# Side-chain changes in a nanobody against dCTP deaminase

The target is dCTP deaminase from Pseudomonadota: MFLSDIKIRDLLEKGDLFITPKPAEKDIRPNAIRVHLCHTLIKYDDQTVDPGKDIEIKHSTIDLTRQPYTLKPGEFILGSTIESIKTPRNLCGFLDGRSTLARLGLNIHITAAVTDGLYEDARTITLEIQNAGNMHLVLSHKMAIGSLLFAELDQPVGQSTHGRYKGQKGATVANLKDQLT

The starting nanobody, numbered sequentially along its chain: EVQLVESGGGLVQAGDSLRLSCTASGRTLSTYPVAWFRQAPGKEREFVSVIRPSAGSTDYADSVRGRFSISADSAKNTVYLQMNSLKPEDTAVYYCAVEILRLTGSGGRPEMIYHWGQGTQVTVSS

Predicted complex (target, then binder):
């Protein structure tokens, strides 16, 4: 069952669903929470990558607080939500694009629409941003970039996420403390 | 591979300044993010500052913003942390780290990892 705004507000008030910063009233949609683009983008360099091998991924970082970024036709870039989200163990999150941006050719997830790492700590959501259209699209800090919907699972998740997700907060954006060794 | 050596720590009075240095061998730092972290006794390691050459940007933890300044000297393969208006709560071991994005061949996601230096002690007496 997807949650309505009534249920989402109730869970936020109880602290069962945790979102920081607290959603503004305008960002609580009838069945979703609007999410916004964080200031850091990651652009991969051109290189050959074999997913079966250990390799350094060459990349550059873009800071949207300095100026907006123009996303070219066919360009792929990583971003993150400003919002950090923690869900109770009986919810699953779904990332959806905005229809206005989608009609301009902007995609914000390739295959990673479903959240599975929000049970231990609040985390930002990685955005897999692609310009699938033929226009040049401007990305700006804090732009409304997508929506997060929540669905009830038939039972609370049984699998522990301790080993993979403990202490993680959007490892590729803004916060550098996720790899302490 | 890469080795990072911090220097410039010491004992100072509240209100003093120090400049920490992070010098690398085995890898050129000029294209990689370099961060400073610190760890006070009995506390977890916390972020202090980062310089990101590709973005042309710097960032700071709120507790040090306006007092600390990060910079780089590419010719010396060195990143600096200028610490002004030091307070007793700045007492910590300070570590530099280079941020590298790696894909492990075990089918994992690309992840940021850090190569850490050994740390330098900063002690600020009241």
């Amino acid at each position: 069952m997807f949650l309505s705004d009534i249920k989402i507000r109730d869970l936020l008030e109880k602290g069962d669903l945790f979102i920081t910063p607290k959603p503004a009233e305008k960002d609580i949609r009838p069945n979703a929470i609007r999410v916004h683009l964080c200031h850091t983008l990651i652009k991969y360099d051109d290189q050959t990558v074999d997913p079966g091998k250990d390799i350094e991924i060459k990349h550059s970082t873009i800071d949207l607080t300095r100026q907006p970024y123009t996303l070219k036709p066919g360009e792929f870039i990583l971003g993150s939500t400003i919002e950090s989200i923690k869900t109770p163990r009986n919810l699953c999150g779904f990332l959806d694009g905005r229809s206005t941006l989608a009609r301009l050719g902007l995609n914000i997830h390739i295959t990673a629409a479903v959240t599975d790492g929000l049970y231990e700590d609040a985390r930002t959501i990685t955005l897999e941003i692609q310009n699938a259209g033929n226009m040049h699209l401007v990305l700006s800090h804090k732009m409304a970039i997508g929506s997060l919907l929540f669905a009830e699972l038939d039972q609370p998740v049984g699998q522990s996420t301790h080993g993979r997700y403990k202490g993680q907060k959007g490892a590729t954006v803004a916060n550098l403390k996720d790899q302490l060794t | 591979e890469v080795q990072l050596v911090e220097s410039g720590g010491g004992l100072v009075q509240a209100g003093d300044s120090l400049r920490l240095s992070c010098t690398a061998s085995g890898r050129t730092l000029s294209t990689y993010p370099v961060a400073w972290f610190r760890q006070a006794p009995g506390k977890e390691r916390e972020f202090v500052s980062v310089i990101r050459p590709s973005a042309g940007s710097t960032d700071y933890a709120d507790s040090v913003r306006g007092r600390f300044s990060i910079s780089a000297d590419s010719a010396k393969n060195t990143v600096y942390l200028q610490m002004n208006s030091l307070k007793p709560e700045d007492t910590a071991v300070y570590y530099c780290a280079v941020e590298i994005l790696r894909l492990t061949g075990s089918g994992g996601r690309p992840e940021m990892i850090y190569h850490w230096g050994q740390g330098t002690q900063v002690t600020v007496s009241s």

All structures and shifts in binding described here are computed predictions, with no measurement to confirm them.

## 1. P110L

P110L outperforms the starting design in silico. The starting nanobody has no reliable docking position, whereas the variant settles with its CDR3 Leu110 lightly touching the target's Tyr44 and Ile57. Leucine may suit this hydrophobic patch, and removing proline may also free the backbone. This variant becomes the baseline.

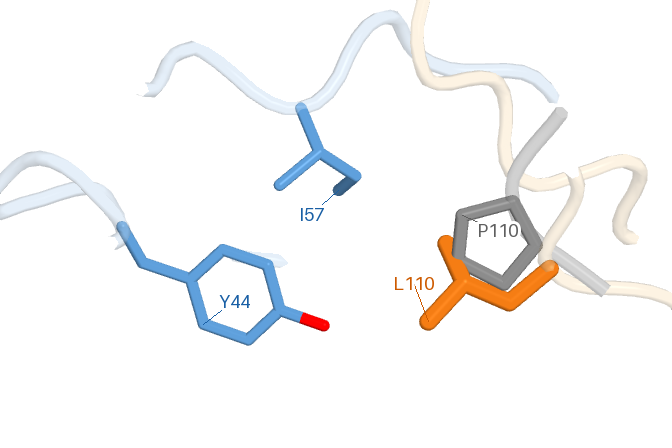
P110L near target Tyr44 and Ile57, with the old side chain gray, the new one orange and target residues blue. Only one of the repeated predictions is pictured each time, with dashes for its possible hydrogen bonds; the description keeps to bonds found in a majority of the models.

## 2. R102D

R102D is predicted to weaken binding severely. In the baseline, CDR3 Arg102 forms a salt bridge with target Asp54. Aspartate puts a negative charge by that acidic loop, which probably explains why the variant cannot be placed with confidence.

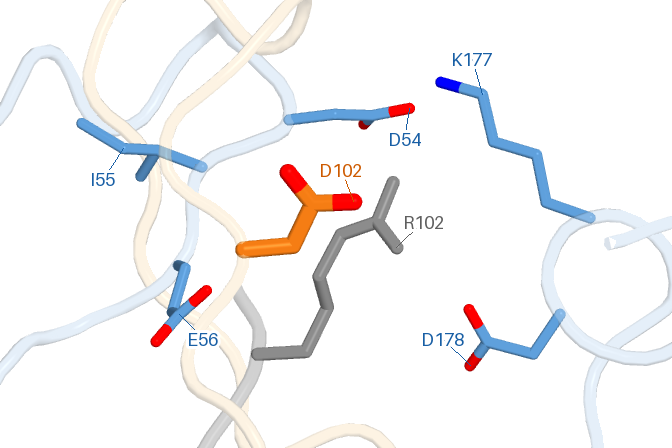
R102D, overlaid on the baseline pose, near target Asp54, Ile55 and Glu56.

## 3. T104L

T104L leaves predicted binding essentially unchanged. The pose moves, but leucine only grazes target Asp54, as threonine does. This CDR3 position seems to offer little for a larger hydrophobic group to cover, so Thr104 stays.

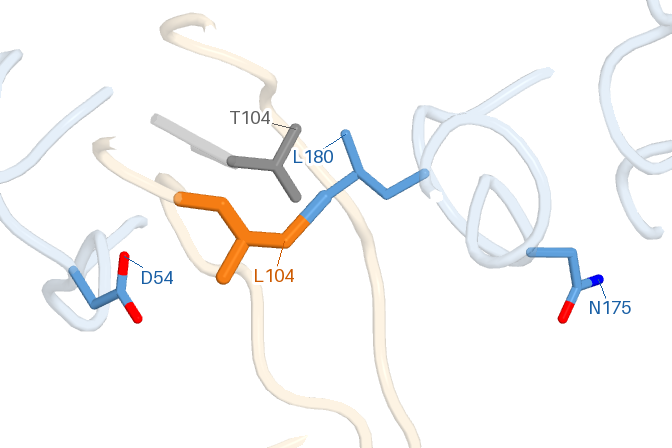
T104L with target Asp54, Asn175 and Leu180.

## 4. R52Y + A55L + G105N

This variant is less likely to bind, by the model. In the baseline's CDR2, Arg52 has no consistent partner, while Ala55 rests against target Thr61 and makes backbone hydrogen bonds with Thr61 and Arg66. CDR3 Gly105 bonds through its backbone to target Asp54. Enlarging the small residues could disturb these close approaches, but the variant has no dependable pose and no single change can be blamed.

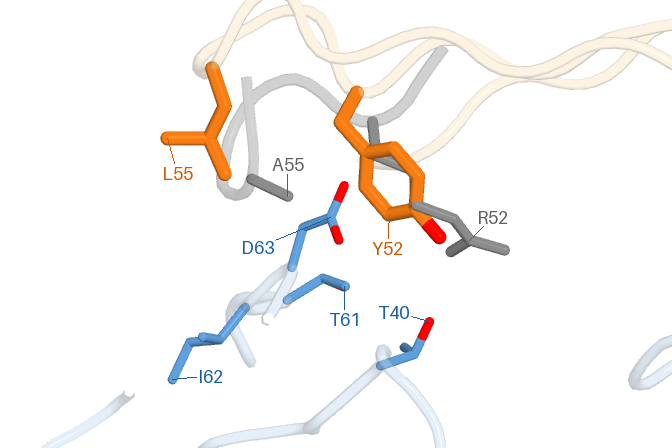
A55L and R52Y, overlaid on the baseline pose, near target Thr61, Ile62 and Asp63.

## 5. T104S + I113A + Y114S

Together these changes underperform in silico, leaving the docking uncertain. In the baseline's CDR3, Thr104 brushes target Asp54, Ile113 brushes Ala171 and Val173, and Tyr114 lies against Thr172. Each replacement is smaller, so lost packing is a plausible cause.

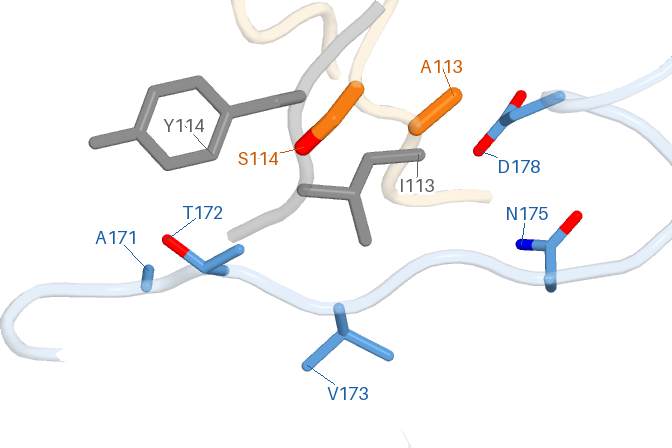
Y114S and I113A, overlaid on the baseline pose, near target Ala171, Thr172 and Val173.

## 6. A55S

A55S is predicted to diminish binding sharply. Serine adds only a hydroxyl, yet no reliable pose remains. Binder Ala55 sits against target Thr61, backbone bonded to backbone, and such a close fit may leave little room for an extra polar group.

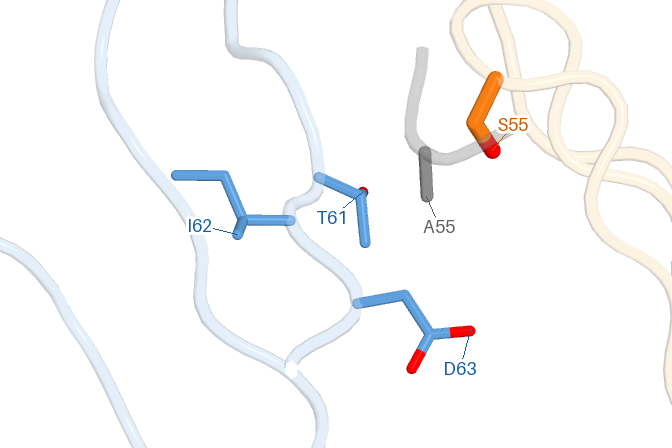
A55S, overlaid on the baseline pose, beside target Thr61, Ile62 and Asp63.

## 7. L101I + L103T + S106R

The model makes this variant far less likely to bind and finds no convincing placement. Baseline Leu101 packs against target Tyr44, Ile57 and His59, and Leu103 against Pro51, Ile55 and Ile57. They also pair their backbones with target Ile57 and Ile55, respectively, while Ser106 only skims Gly52 and Asp54. Isoleucine and threonine branch close to the backbone and may spoil this CDR3 fit, though the bulky arginine could also contribute.

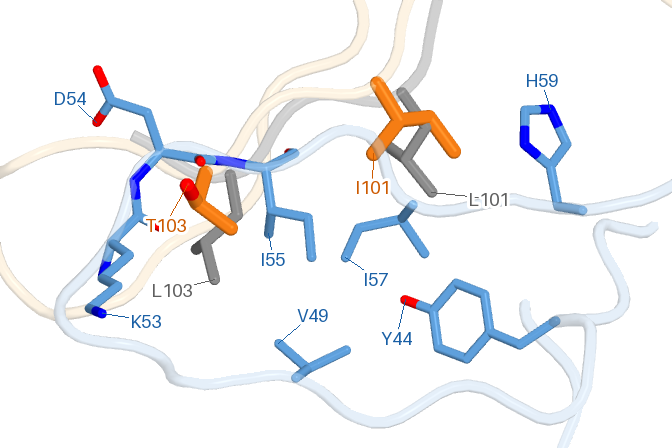
L103T and L101I, overlaid on the baseline pose, near target Tyr44, Ile55, Ile57 and His59.

## 8. Y114F

Y114F underperforms in silico, and its pose is uncertain. Binder Tyr114 packs against target Thr172, and phenylalanine keeps the ring while dropping the hydroxyl. The hydroxyl therefore seems to matter, although the contacts do not show why.

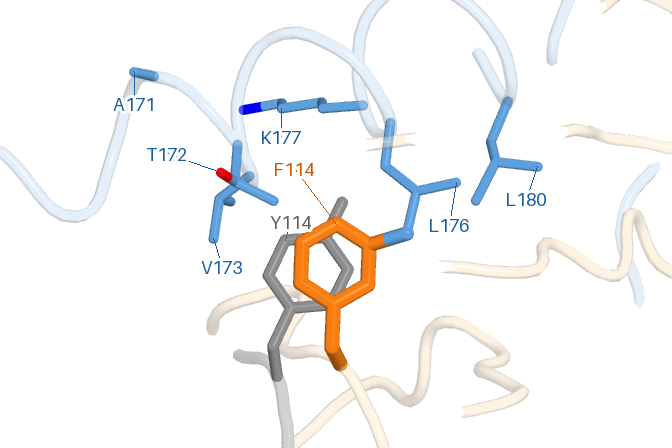
Y114F with target Ala171, Thr172, Val173 and Leu180.

## 9. A55P + I100F + Y114F

This combination is predicted to weaken binding greatly, with no trustworthy pose. Proline removes the backbone NH at binder position 55, where alanine pairs with target Thr61. Phenylalanine adds bulk where Ile100 meets target Glu56. Y114F, which alters the residue against target Thr172, is already unfavorable alone, and the shares of the other changes cannot be separated.

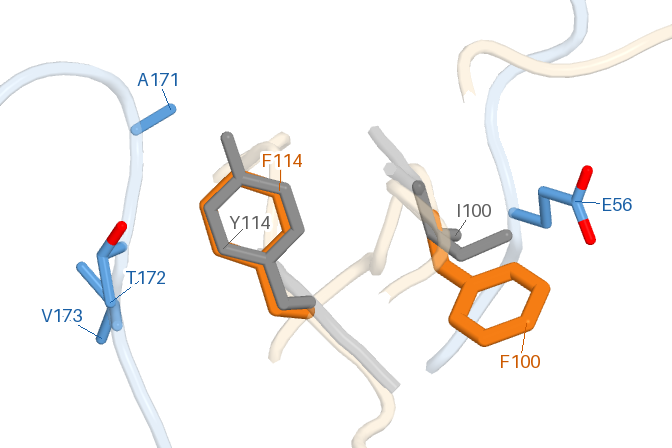
Y114F and I100F, overlaid on the baseline pose, near target Glu56 and Thr172.

## 10. S57Y

S57Y underperforms by a wide margin in silico. CDR2 Ser57 hydrogen bonds to target Asp63, and the tyrosine variant finds no secure position. Tyrosine also has a hydroxyl, but at the end of a large ring, probably too far out to make the same bond.

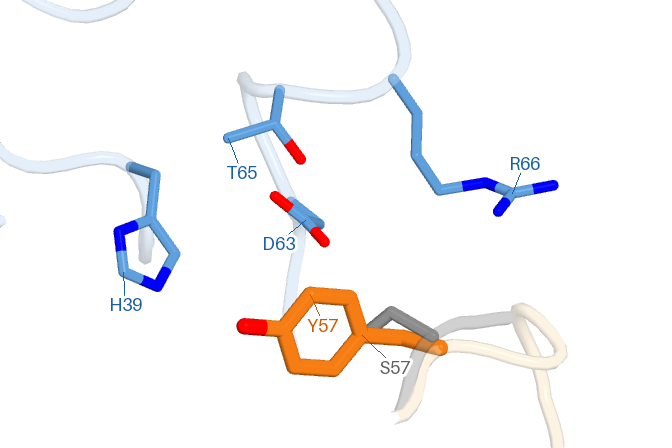
S57Y, overlaid on the baseline pose, near target Asp63, Thr65 and Arg66.

## 11. M112L

With M112L, the nanobody is much less likely to bind, by the model. CDR3 Met112 lightly touches target Ile42, His59, Ala171, Thr172 and Val173, whereas leucine leaves the docking unresolved. A flexible, unbranched chain may fit among these residues better than a branched one, though such faint contacts hardly explain so large a drop.

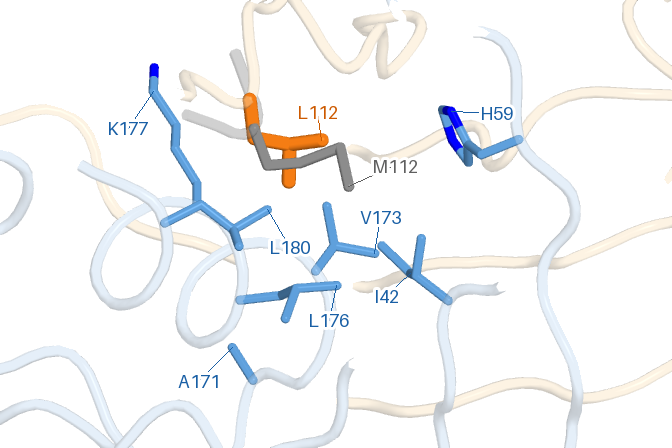
M112L with target Ile42, His59, Ala171 and Val173.

## 12. R52L

R52L is predicted to strengthen binding. Arginine has no lasting target contact here, while leucine packs against target Thr61, plausibly by covering its methyl group.

The pose also shifts. In CDR1, Thr31 now packs against target Ser60 and pairs backbones with Thr61, and Tyr32 hydrogen bonds to the backbone of target His59. In exchange, binder Tyr32 leaves target Glu56 and binder Ser54 leaves target Ser60. The benefit may come partly from this reseating along the target's strand. R52L joins the baseline.

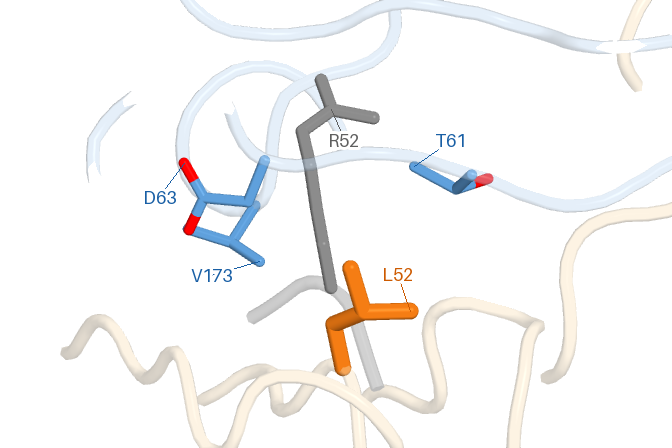
R52L with target Thr61, Asp63 and Val173.

## 13. E99Q

E99Q is predicted to boost binding. CDR3 Glu99 only grazes target His59, and glutamine keeps that touch while also brushing Leu180. The side chains are nearly the same shape, so the gain may come from removing a charge that has no salt-bridge partner at the interface. The change is carried forward.

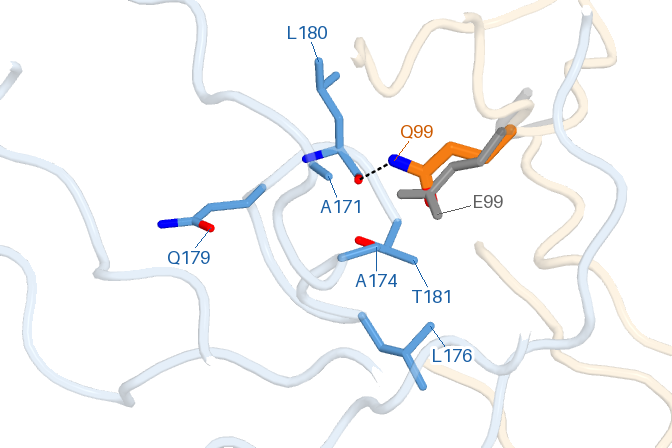
E99Q with target Leu176, Gln179 and Leu180.

## 14. L101Y

L101Y underperforms the baseline in silico. Tyrosine keeps leucine's packing against target Tyr44 and Ile57 and its backbone bond with Ile57, and also reaches His59 and Leu78. The pose shifts, however, suggesting that the ring fits only at a cost to the overall arrangement. Leu101 stays.

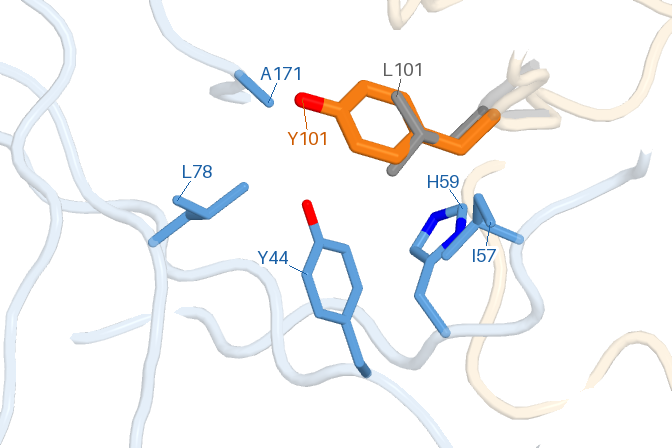
L101Y among target Tyr44, Ile57, His59 and Leu78.

## 15. R27L + Y32A + D59R

These changes are predicted to diminish binding. In CDR1, Leu27 gives up arginine's salt bridge to target Glu56, though it also ends a like-charge approach to Lys58. Ala32 loses tyrosine's packing and hydrogen bond with target His59.

In CDR2, Asp59 lies against target Leu176 and Lys177, whereas Arg59 packs against Gln179, Leu180 and Thr181 and bonds to their backbone. Binder Gln99 gains target Leu176, while binder Phe37 and Tyr114 lose Leu180. The new hold on the target's tail may not repay the CDR1 losses, but none of the changes is tested alone.

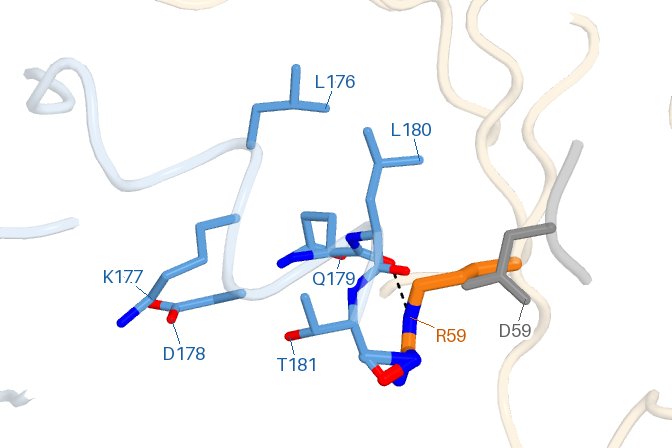
D59R beside the target's tail, from Leu176 to Thr181.

## 16. P33V + L103Y + G105A

This variant is more likely to bind, by the model. CDR1 Val33 packs against target Thr61, as proline does. In CDR3, Tyr103 keeps leucine's packing against target Pro51, Ile55 and Ile57 and the backbone pairing with Ile55, and adds a hydrogen bond to the backbone of Pro51. Ala105 retains glycine's backbone bond to target Asp54 and now packs against Gly52 and Lys53.

Adding contacts while keeping the existing ones is a plausible reason for the gain, though the credit belongs to the set. All three changes enter the baseline.

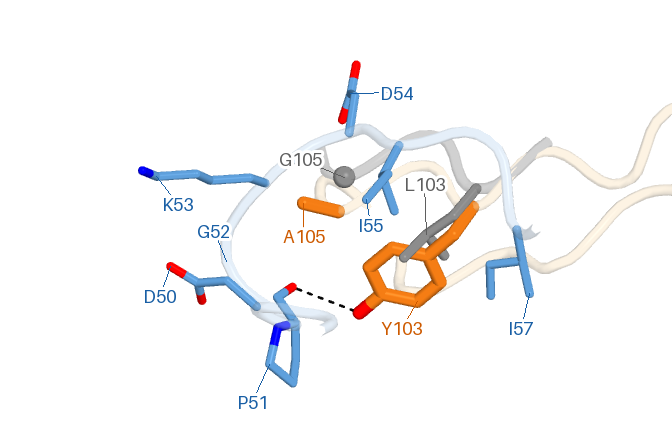
L103Y and G105A along the target loop, including Pro51, Gly52, Lys53, Asp54 and Ile55.

## 17. A55S

On the updated baseline, A55S is predicted to weaken binding. Serine keeps alanine's backbone bond to target Arg66 and adds packing and a hydrogen bond with Asp63. However, binder Thr31 loses its contacts with target Ser60 and Thr61, and Tyr32 loses its bond to target His59. The local gain seems to come at the expense of CDR1, so Ala55 stays.

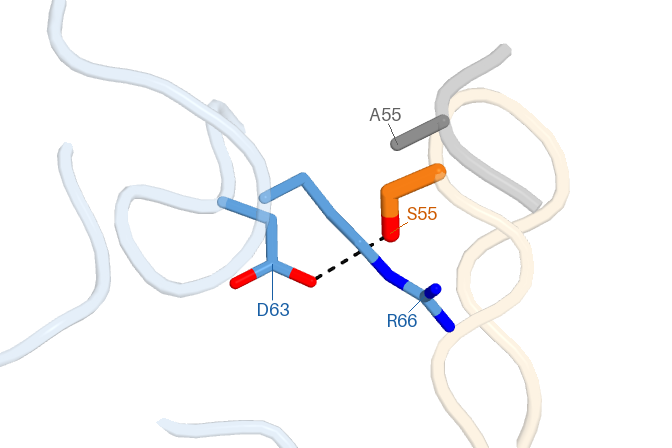
A55S with target Asp63 and Arg66.

## 18. L52P

L52P underperforms heavily in silico. Proline loses leucine's packing against target Thr61, and the CDR1 contacts that arrived with R52L disappear too. A new salt bridge from binder Asp59 to target Lys177 and packing of binder Tyr114 against target Gln179 do not compensate. Proline is probably too short, and may also distort CDR2.

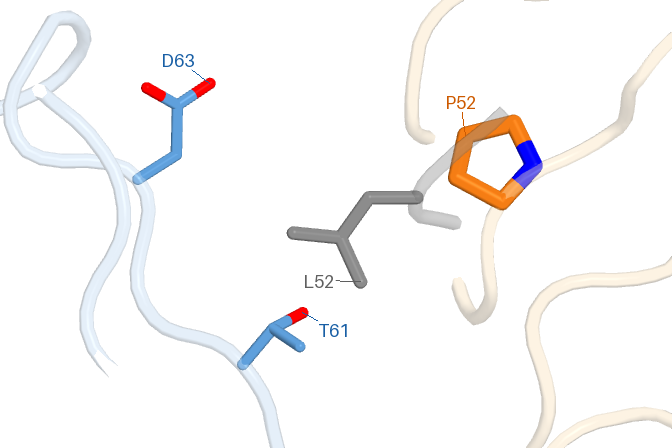
L52P with target Thr61 and Asp63.

## The final design

The best design is variant 16, carrying P33V + R52L + E99Q + L103Y + G105A + P110L. It has a confidently modelled interface and far outperforms the starting nanobody in silico.

Its sequence: EVQLVESGGGLVQAGDSLRLSCTASGRTLSTYVVAWFRQAPGKEREFVSVILPSAGSTDYADSVRGRFSISADSAKNTVYLQMNSLKPEDTAVYYCAVQILRYTASGGRLEMIYHWGQGTQVTVSS

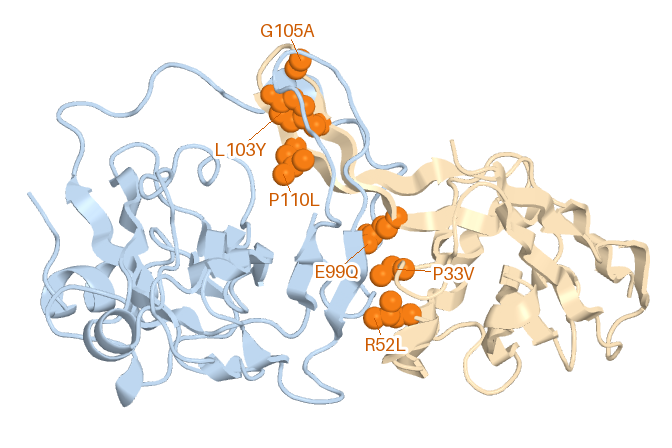
The final complex, with the target pale blue, the binder pale orange and side chains that differ from the start as orange spheres.

## What the predictions favor for this target

Along the target's loop from Pro51 to Ile57, the predictions favor a CDR3 that combines backbone pairing with hydrophobic packing. Binder Leu101 and Leu110 cover target Ile57, and Leu101 also meets Tyr44. Tyr103 and a small Ala105 fit the loop's Pro51 end, though they are favored only as a set with Val33. Nearby, the model prefers neutral Gln99, flexible Met112 against target Ile42 and His59, and tyrosine at 114. The loop's acidic residues suit positive partners: binder Arg27 pairs with Glu56, and Arg102 pairs with Asp54 in an earlier pose.

Along the target's strand from His59 to Asp63, the predictions favor binder Thr31 and Tyr32 bonding to the backbone, Leu52 against Thr61, alanine at 55, and a short hydrogen-bonding Ser57 facing Asp63.

The changes to avoid, by these predictions, are an acid at binder position 102, proline at 52, serine at 55, leucine at 112, phenylalanine at 114, and tyrosine at 57 or 101. Be wary of any new contact that displaces CDR1, since the variants that lose its bonds to the target's strand fare worse in silico despite gains elsewhere.